Substitutions in an antibody Fv against a winged helix-turn-helix protein

The target is a winged helix-turn-helix domain-containing protein from Oxalobacteraceae, possibly just one domain of it. The site is mostly helical and includes a short loop and several basic residues.

Target sequence: MPTLRQDATYISFPEILSSVLENSALPALGPFEQRILRTVARAGYDKSRLSVRDLMAMRELGAAATIHSRLKSMQKKGWISLADTEDARRKQVVLTEPALRILDEVGTRIEQTSKNKCL

Starting Fv: VH: QVQLQQSGPGLVKPSGTLSLTCAVSGASSSDEITISWVRQSPGRGLEWIGGIDTEGITDYSPSLKSRVTMSVDQPKNQFSLHLTSVTAADTAVYYCARQDEGFDYWGQGTLVTVSS VL: DIQLTQSPSSLSVSVGDRVTITCRASQAIGTRLAWYQQKPGKAPKLLLYAASTLQSGVPSRFSGSGSGTDFTLTISSLQPEDFATYYCQHYGAGFFFGGGTKVEIK

All structures and binding effects here are computed, and none is measured. Numbering runs sequentially along each chain, without an antibody numbering scheme. Each step is built on, and compared with, the best design so far.

1. As far as binding goes, heavy-chain G51S + I57V + E101D is predicted to be highly detrimental. The variant has no reliable pose. Originally, G51 grazes target A65, I57 rests against target A65 and H68, and E101 in CDR-H3 forms a salt bridge with target R35. Aspartate keeps the charge but may lack the reach, though any of the three substitutions could be responsible.

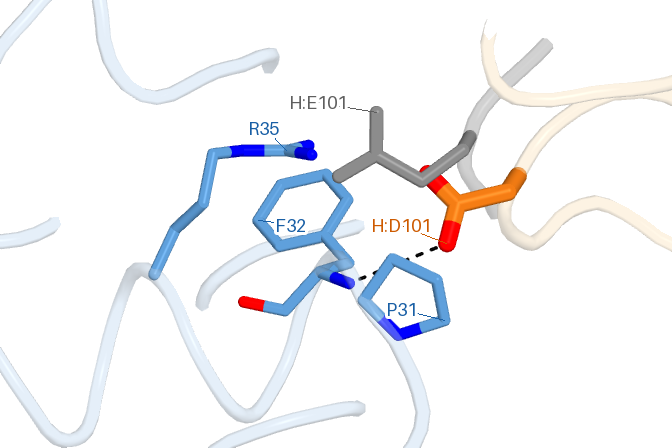
Heavy-chain E101D beside target P31, F32 and R35, with the old side chain gray, the new one orange and target residues blue. Here and below, any dashes link polar atoms that lie close in one sampled model; the text counts only contacts that most of the models share.

2. Given heavy-chain E32Y + light-chain Y91F, the variant is expected to fall far short of the starting design. Its placement is uncertain. Heavy-chain E32, in CDR-H1, lies along the target helix from S69 to K76 and pairs with that lysine, whereas light-chain Y91 has no lasting contact. Tyrosine removes the charge and may be too bulky there.

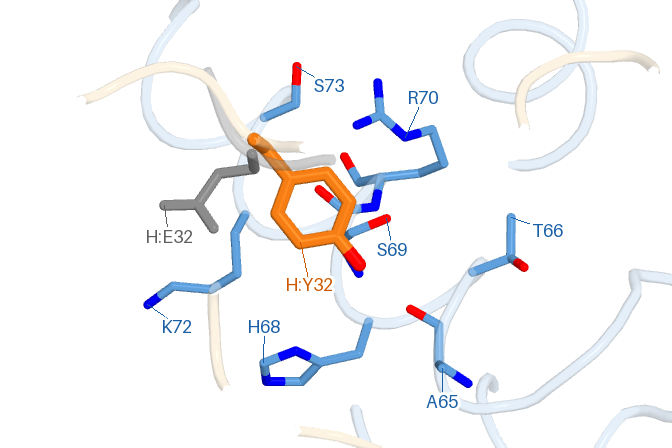
Heavy-chain E32Y, laid onto the earlier pose, near target S69, R70, K72 and S73.

3. With heavy-chain I57F + D59Y, affinity will probably drop sharply. No dependable complex emerges. D59, in CDR-H2, hydrogen-bonds to the backbone of target A64 and A65. A carboxylate suits the exposed amides at the start of a helix, and two aromatic rings may crowd that spot.

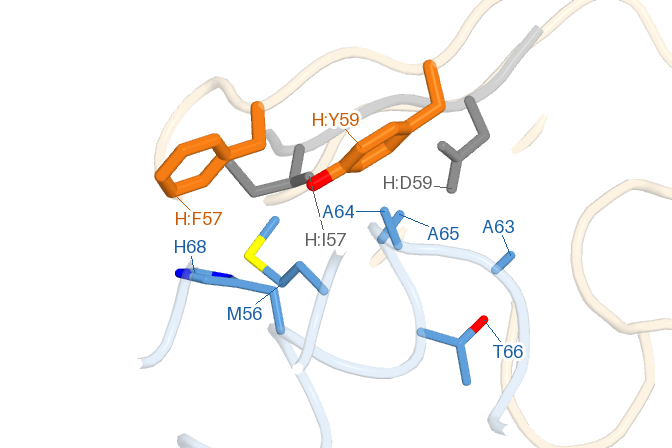
Heavy-chain D59Y and I57F near target M56, A64, A65 and H68.

4. Heavy-chain I33L + D53N + I57P makes the predicted hold much looser. The pose is again unresolved. Beforehand, I33 only brushes the target and D53 hydrogen-bonds to target H68. Proline could distort CDR-H2 and spoil the packing of I57, but its effect is not isolated.

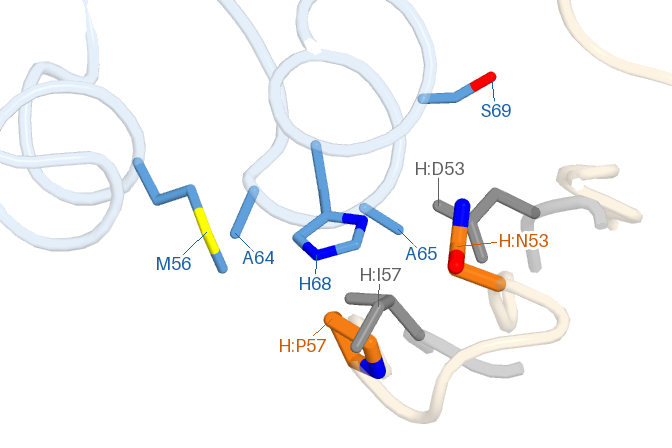
Heavy-chain I57P and D53N near target A65, H68 and S69.

5. Judged against the starting design, heavy-chain E32Y + light-chain R32K confers greatly diminished predicted binding. There is no trustworthy pose to inspect. Light-chain R32 hydrogen-bonds to the backbone of target R59 and E60, which lysine might do less well. E32Y is shared with step 2, making it a suspect, though it is never tested alone.

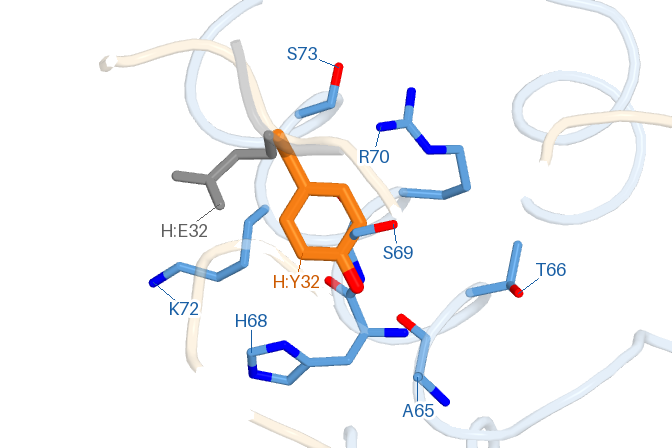
Heavy-chain E32Y, overlaid on the earlier pose, beside target S69, K72 and S73.

6. For binding, light-chain T31Y + G94L is predicted to be beneficial. Position 31 makes no steady contact before or after, and L94 in CDR-L3 only skims target R59. Heavy-chain E101 gains packing against target R35, while light-chain R32 loses its bond to the R59 backbone. These contacts do not really explain the gain. Both substitutions are carried forward.

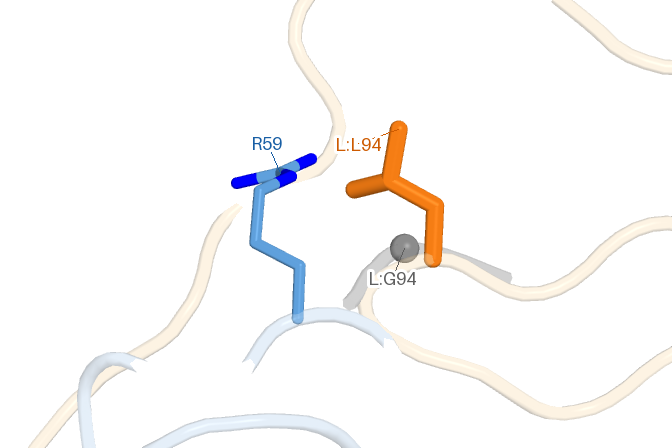
Light-chain G94L next to target R59.

7. Given heavy-chain E55D + I57Y + light-chain A93G, expect binding far weaker than for the step 6 design. The variant cannot be placed reliably. Heavy-chain E55 pairs with target K72, and light-chain A93 leans on target R59. Shortening both could remove those contacts, while tyrosine adds bulk beside target A65.

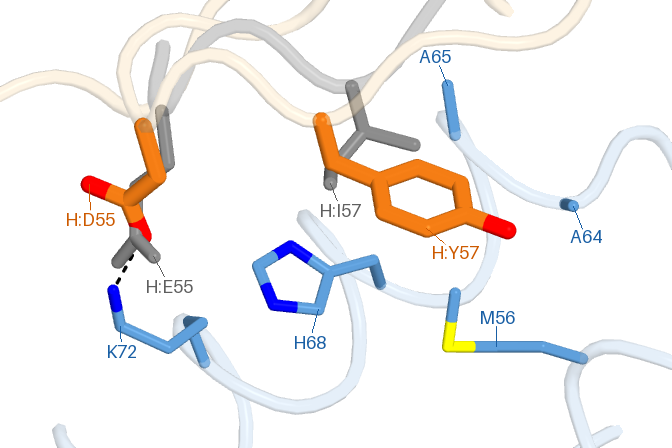
Heavy-chain I57Y and E55D near target A65, H68 and K72.

8. With heavy-chain S30Y + D59E + light-chain G92M, affinity will probably fall steeply. No convincing pose is found. All three original residues hydrogen-bond through a backbone: heavy-chain S30 to target K76, heavy-chain D59 to target A64 and A65, and light-chain G92 to target A63. Such bonds need exact spacing, which larger side chains may upset.

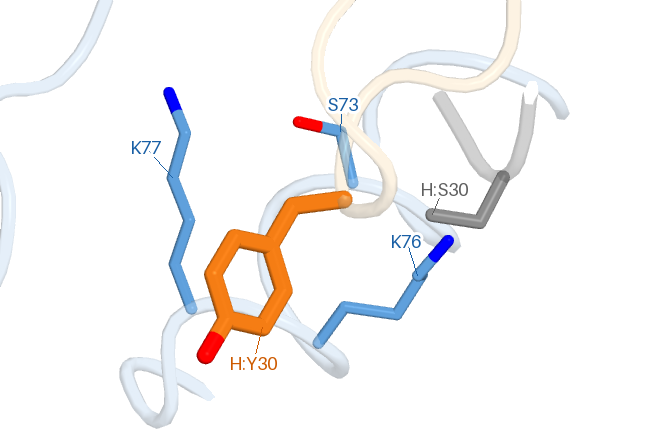
Heavy-chain S30Y, laid onto the earlier pose, near target S73, K76 and K77.

9. Heavy-chain D53N + G102Y tightens the predicted hold. N53 keeps the hydrogen bond to target H68 and adds bonds to S69 and the A65 backbone, plausibly because an amide can donate as well as accept. Y102 has no steady contact, but nearby heavy-chain D100 gains a salt bridge with target R70, while heavy-chain T34 loses touch with A65. Both substitutions stay and share the credit. D53N also appears in step 4, so its companions matter.

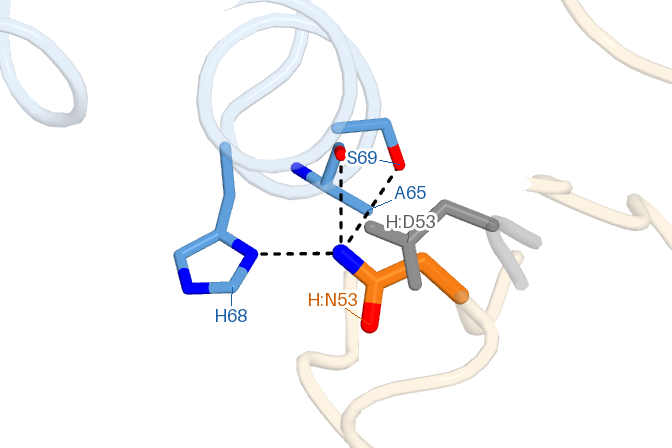
Heavy-chain D53N with target A65, H68 and S69.

10. Against the step 9 design, heavy-chain S30D + N53G + I57R confers much poorer predicted binding. D30 loses the backbone bond to target K76 and hardly touches it. G53 gives up the asparagine's hydrogen bonds to target A65, H68 and S69. R57 extends its packing to target M56, which apparently cannot compensate.

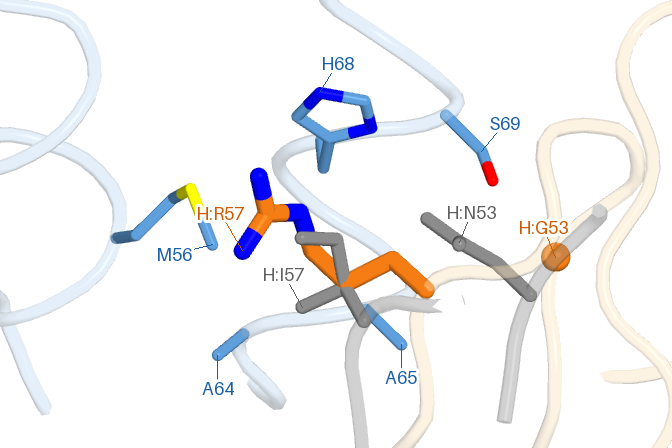
Heavy-chain I57R and N53G near target M56, A65, H68 and S69.

11. As for binding, heavy-chain T34I + N53H is predicted to be strongly detrimental. I34 trades a hydrogen bond with target S69 for packing on A65 and T66. H53 lies against target H68 and S69 without the asparagine's bonds, and heavy-chain E32 loses its salt bridge to target K76. Larger residues seem a poor substitute for this polar network.

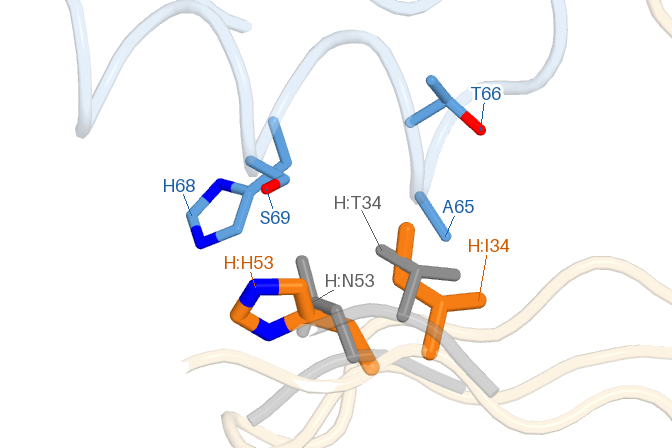
Heavy-chain N53H and T34I beside target A65, T66, H68 and S69.

12. Given heavy-chain E32S, the variant is expected to surpass the best design so far. Serine still packs against target S69 and K72 and now hydrogen-bonds to S69. The glutamate's salt bridge to target K76 passes to heavy-chain D31, and heavy-chain S30 now binds that lysine through its side chain. A small hydroxyl probably fits this helix face better, leaving the lysine to its neighbours. This lone substitution earns the credit and is kept.

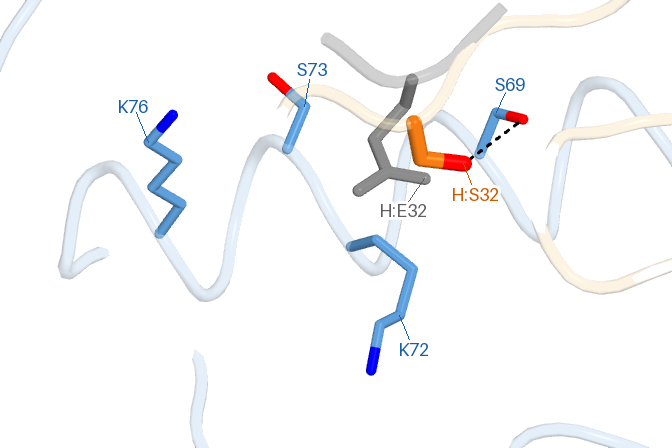
Heavy-chain E32S with target S69, K72, S73 and K76.

13. With heavy-chain D31N + T34V + D100Q, affinity will probably increase. N31 and Q100 replace salt bridges to target K76 and R70 with hydrogen bonds, Q100 using both backbone and side chain. V34 drops the threonine's bonds to target A65 and S69 and packs against A65. Neutral amides cost less to desolvate than carboxylates, and valine suits an alanine neighbour without isoleucine's extra bulk, so either could help. All three are carried forward.

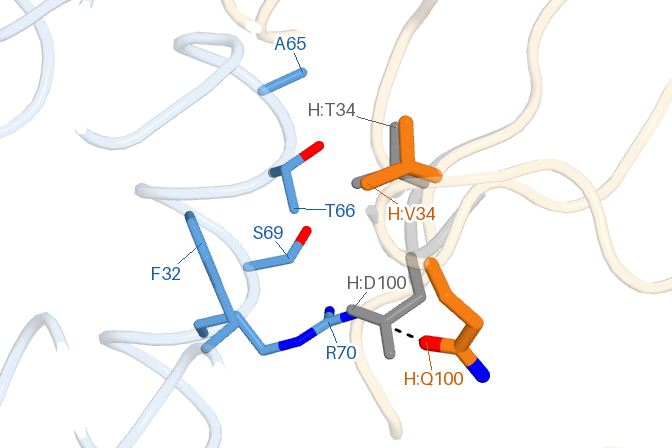
Heavy-chain T34V and D100Q near target A65, T66, S69 and R70.

14. Heavy-chain S32G + V34S + N53T leaves the predicted hold far looser than in step 13. G32 exchanges the serine's contacts with target S69 for a backbone bond to R70. S34 scarcely reaches target A65, and T53 packs on A65 and H68 without hydrogen-bonding. Heavy-chain I57 and D59 also lose contacts with A65, suggesting a less snug fit along the helix.

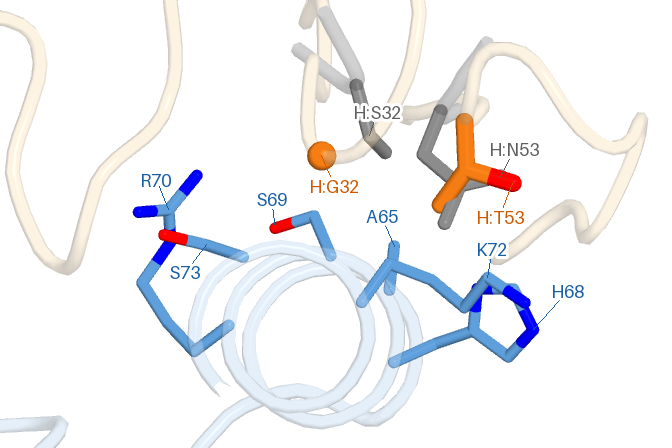
Heavy-chain N53T and S32G near target A65, H68, S69 and R70.

15. Judged against the best design so far, heavy-chain S32G + I57F confers diminished predicted binding. G32 reaches target S69 only through its backbone. F57 adds target A64 to the isoleucine's partners, M56, A65 and H68. However, heavy-chain N53 loses its bond to S69, and heavy-chain N31 switches from target K76 to S73. The missing hydroxyl or the larger ring could be unsettling these bonds.

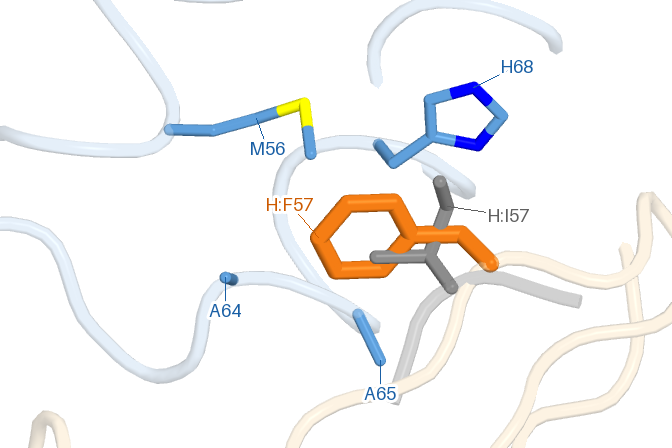
Heavy-chain I57F against target M56, A64, A65 and H68.

16. In binding terms, heavy-chain N53D + I57Y + Q100D is predicted to be detrimental. D53 retains only the bond to target H68, and D100 leaves target R70 for a backbone bond to T66. Y57 spreads onto target A64, while heavy-chain D59 loses packing on A63 and A64. A regained salt bridge between heavy-chain E55 and target K72 is not enough. The result fits a preference for amides at 53 and 100, though the tyrosine confounds it.

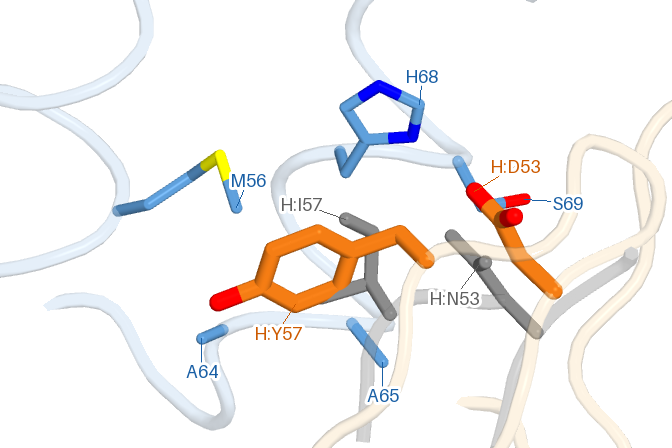
Heavy-chain I57Y and N53D near target A64, A65, H68 and S69.

17. Given light-chain G92R + F95Y, the variant is expected to fall short of the best design so far. R92 loses the glycine's backbone bond to target A63 and merely grazes R59 and E60. Y95 packs on A63 as phenylalanine does, but light-chain A93 comes off target R59. Arginine may keep CDR-L3 from lying close to the target loop.

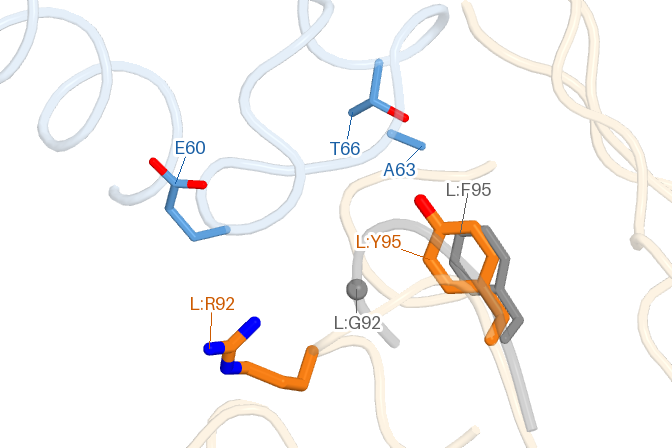
Light-chain G92R and F95Y near target E60, A63 and T66.

The best design overall comes from step 13. It carries heavy-chain D31N + E32S + T34V + D53N + D100Q + G102Y and light-chain T31Y + G94L. Its modelled interface is confident, and it is predicted to bind far better than the start.

Final Fv: VH: QVQLQQSGPGLVKPSGTLSLTCAVSGASSSNSIVISWVRQSPGRGLEWIGGINTEGITDYSPSLKSRVTMSVDQPKNQFSLHLTSVTAADTAVYYCARQQEYFDYWGQGTLVTVSS VL: DIQLTQSPSSLSVSVGDRVTITCRASQAIGYRLAWYQQKPGKAPKLLLYAASTLQSGVPSRFSGSGSGTDFTLTISSLQPEDFATYYCQHYGALFFFGGGTKVEIK

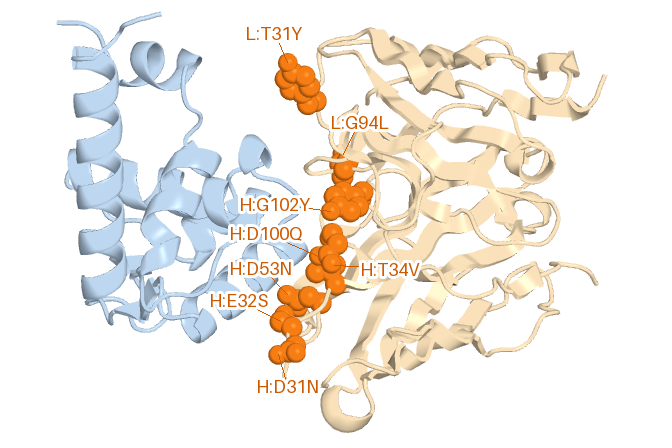
The final complex, with the target pale blue, the binder pale orange and side chains that differ from the start as orange spheres.

The predictions favor a close, largely uncharged fit along the target helix from A64 to K76. On the heavy chain, that means a small hydroxyl at 32 for target S69, valine at 34 against A65, and asparagine at 53 for A65, H68 and S69. Amides at 31 and 100 serve target K76 and R70. Only serine 32 is supported by an isolated substitution.

The favored design keeps acids at heavy-chain D59, which binds the target's A64 and A65 backbone and pairs with R59, and at heavy-chain E101, which pairs with target R35. Heavy-chain I57 covers target M56, A65 and H68, and heavy-chain Q99 bonds to T66. Light-chain G92 and F95 hold target A63, while light-chain R32 binds the E60 backbone.

The predictions argue against tyrosine or glycine at heavy-chain 32, replacing heavy-chain N53 or I57, and enlarging heavy-chain D59 or light-chain G92, although each warning comes from combined substitutions. A basic target residue does not automatically call for an acidic partner, and extra packing is a poor trade when it costs well-placed hydrogen bonds.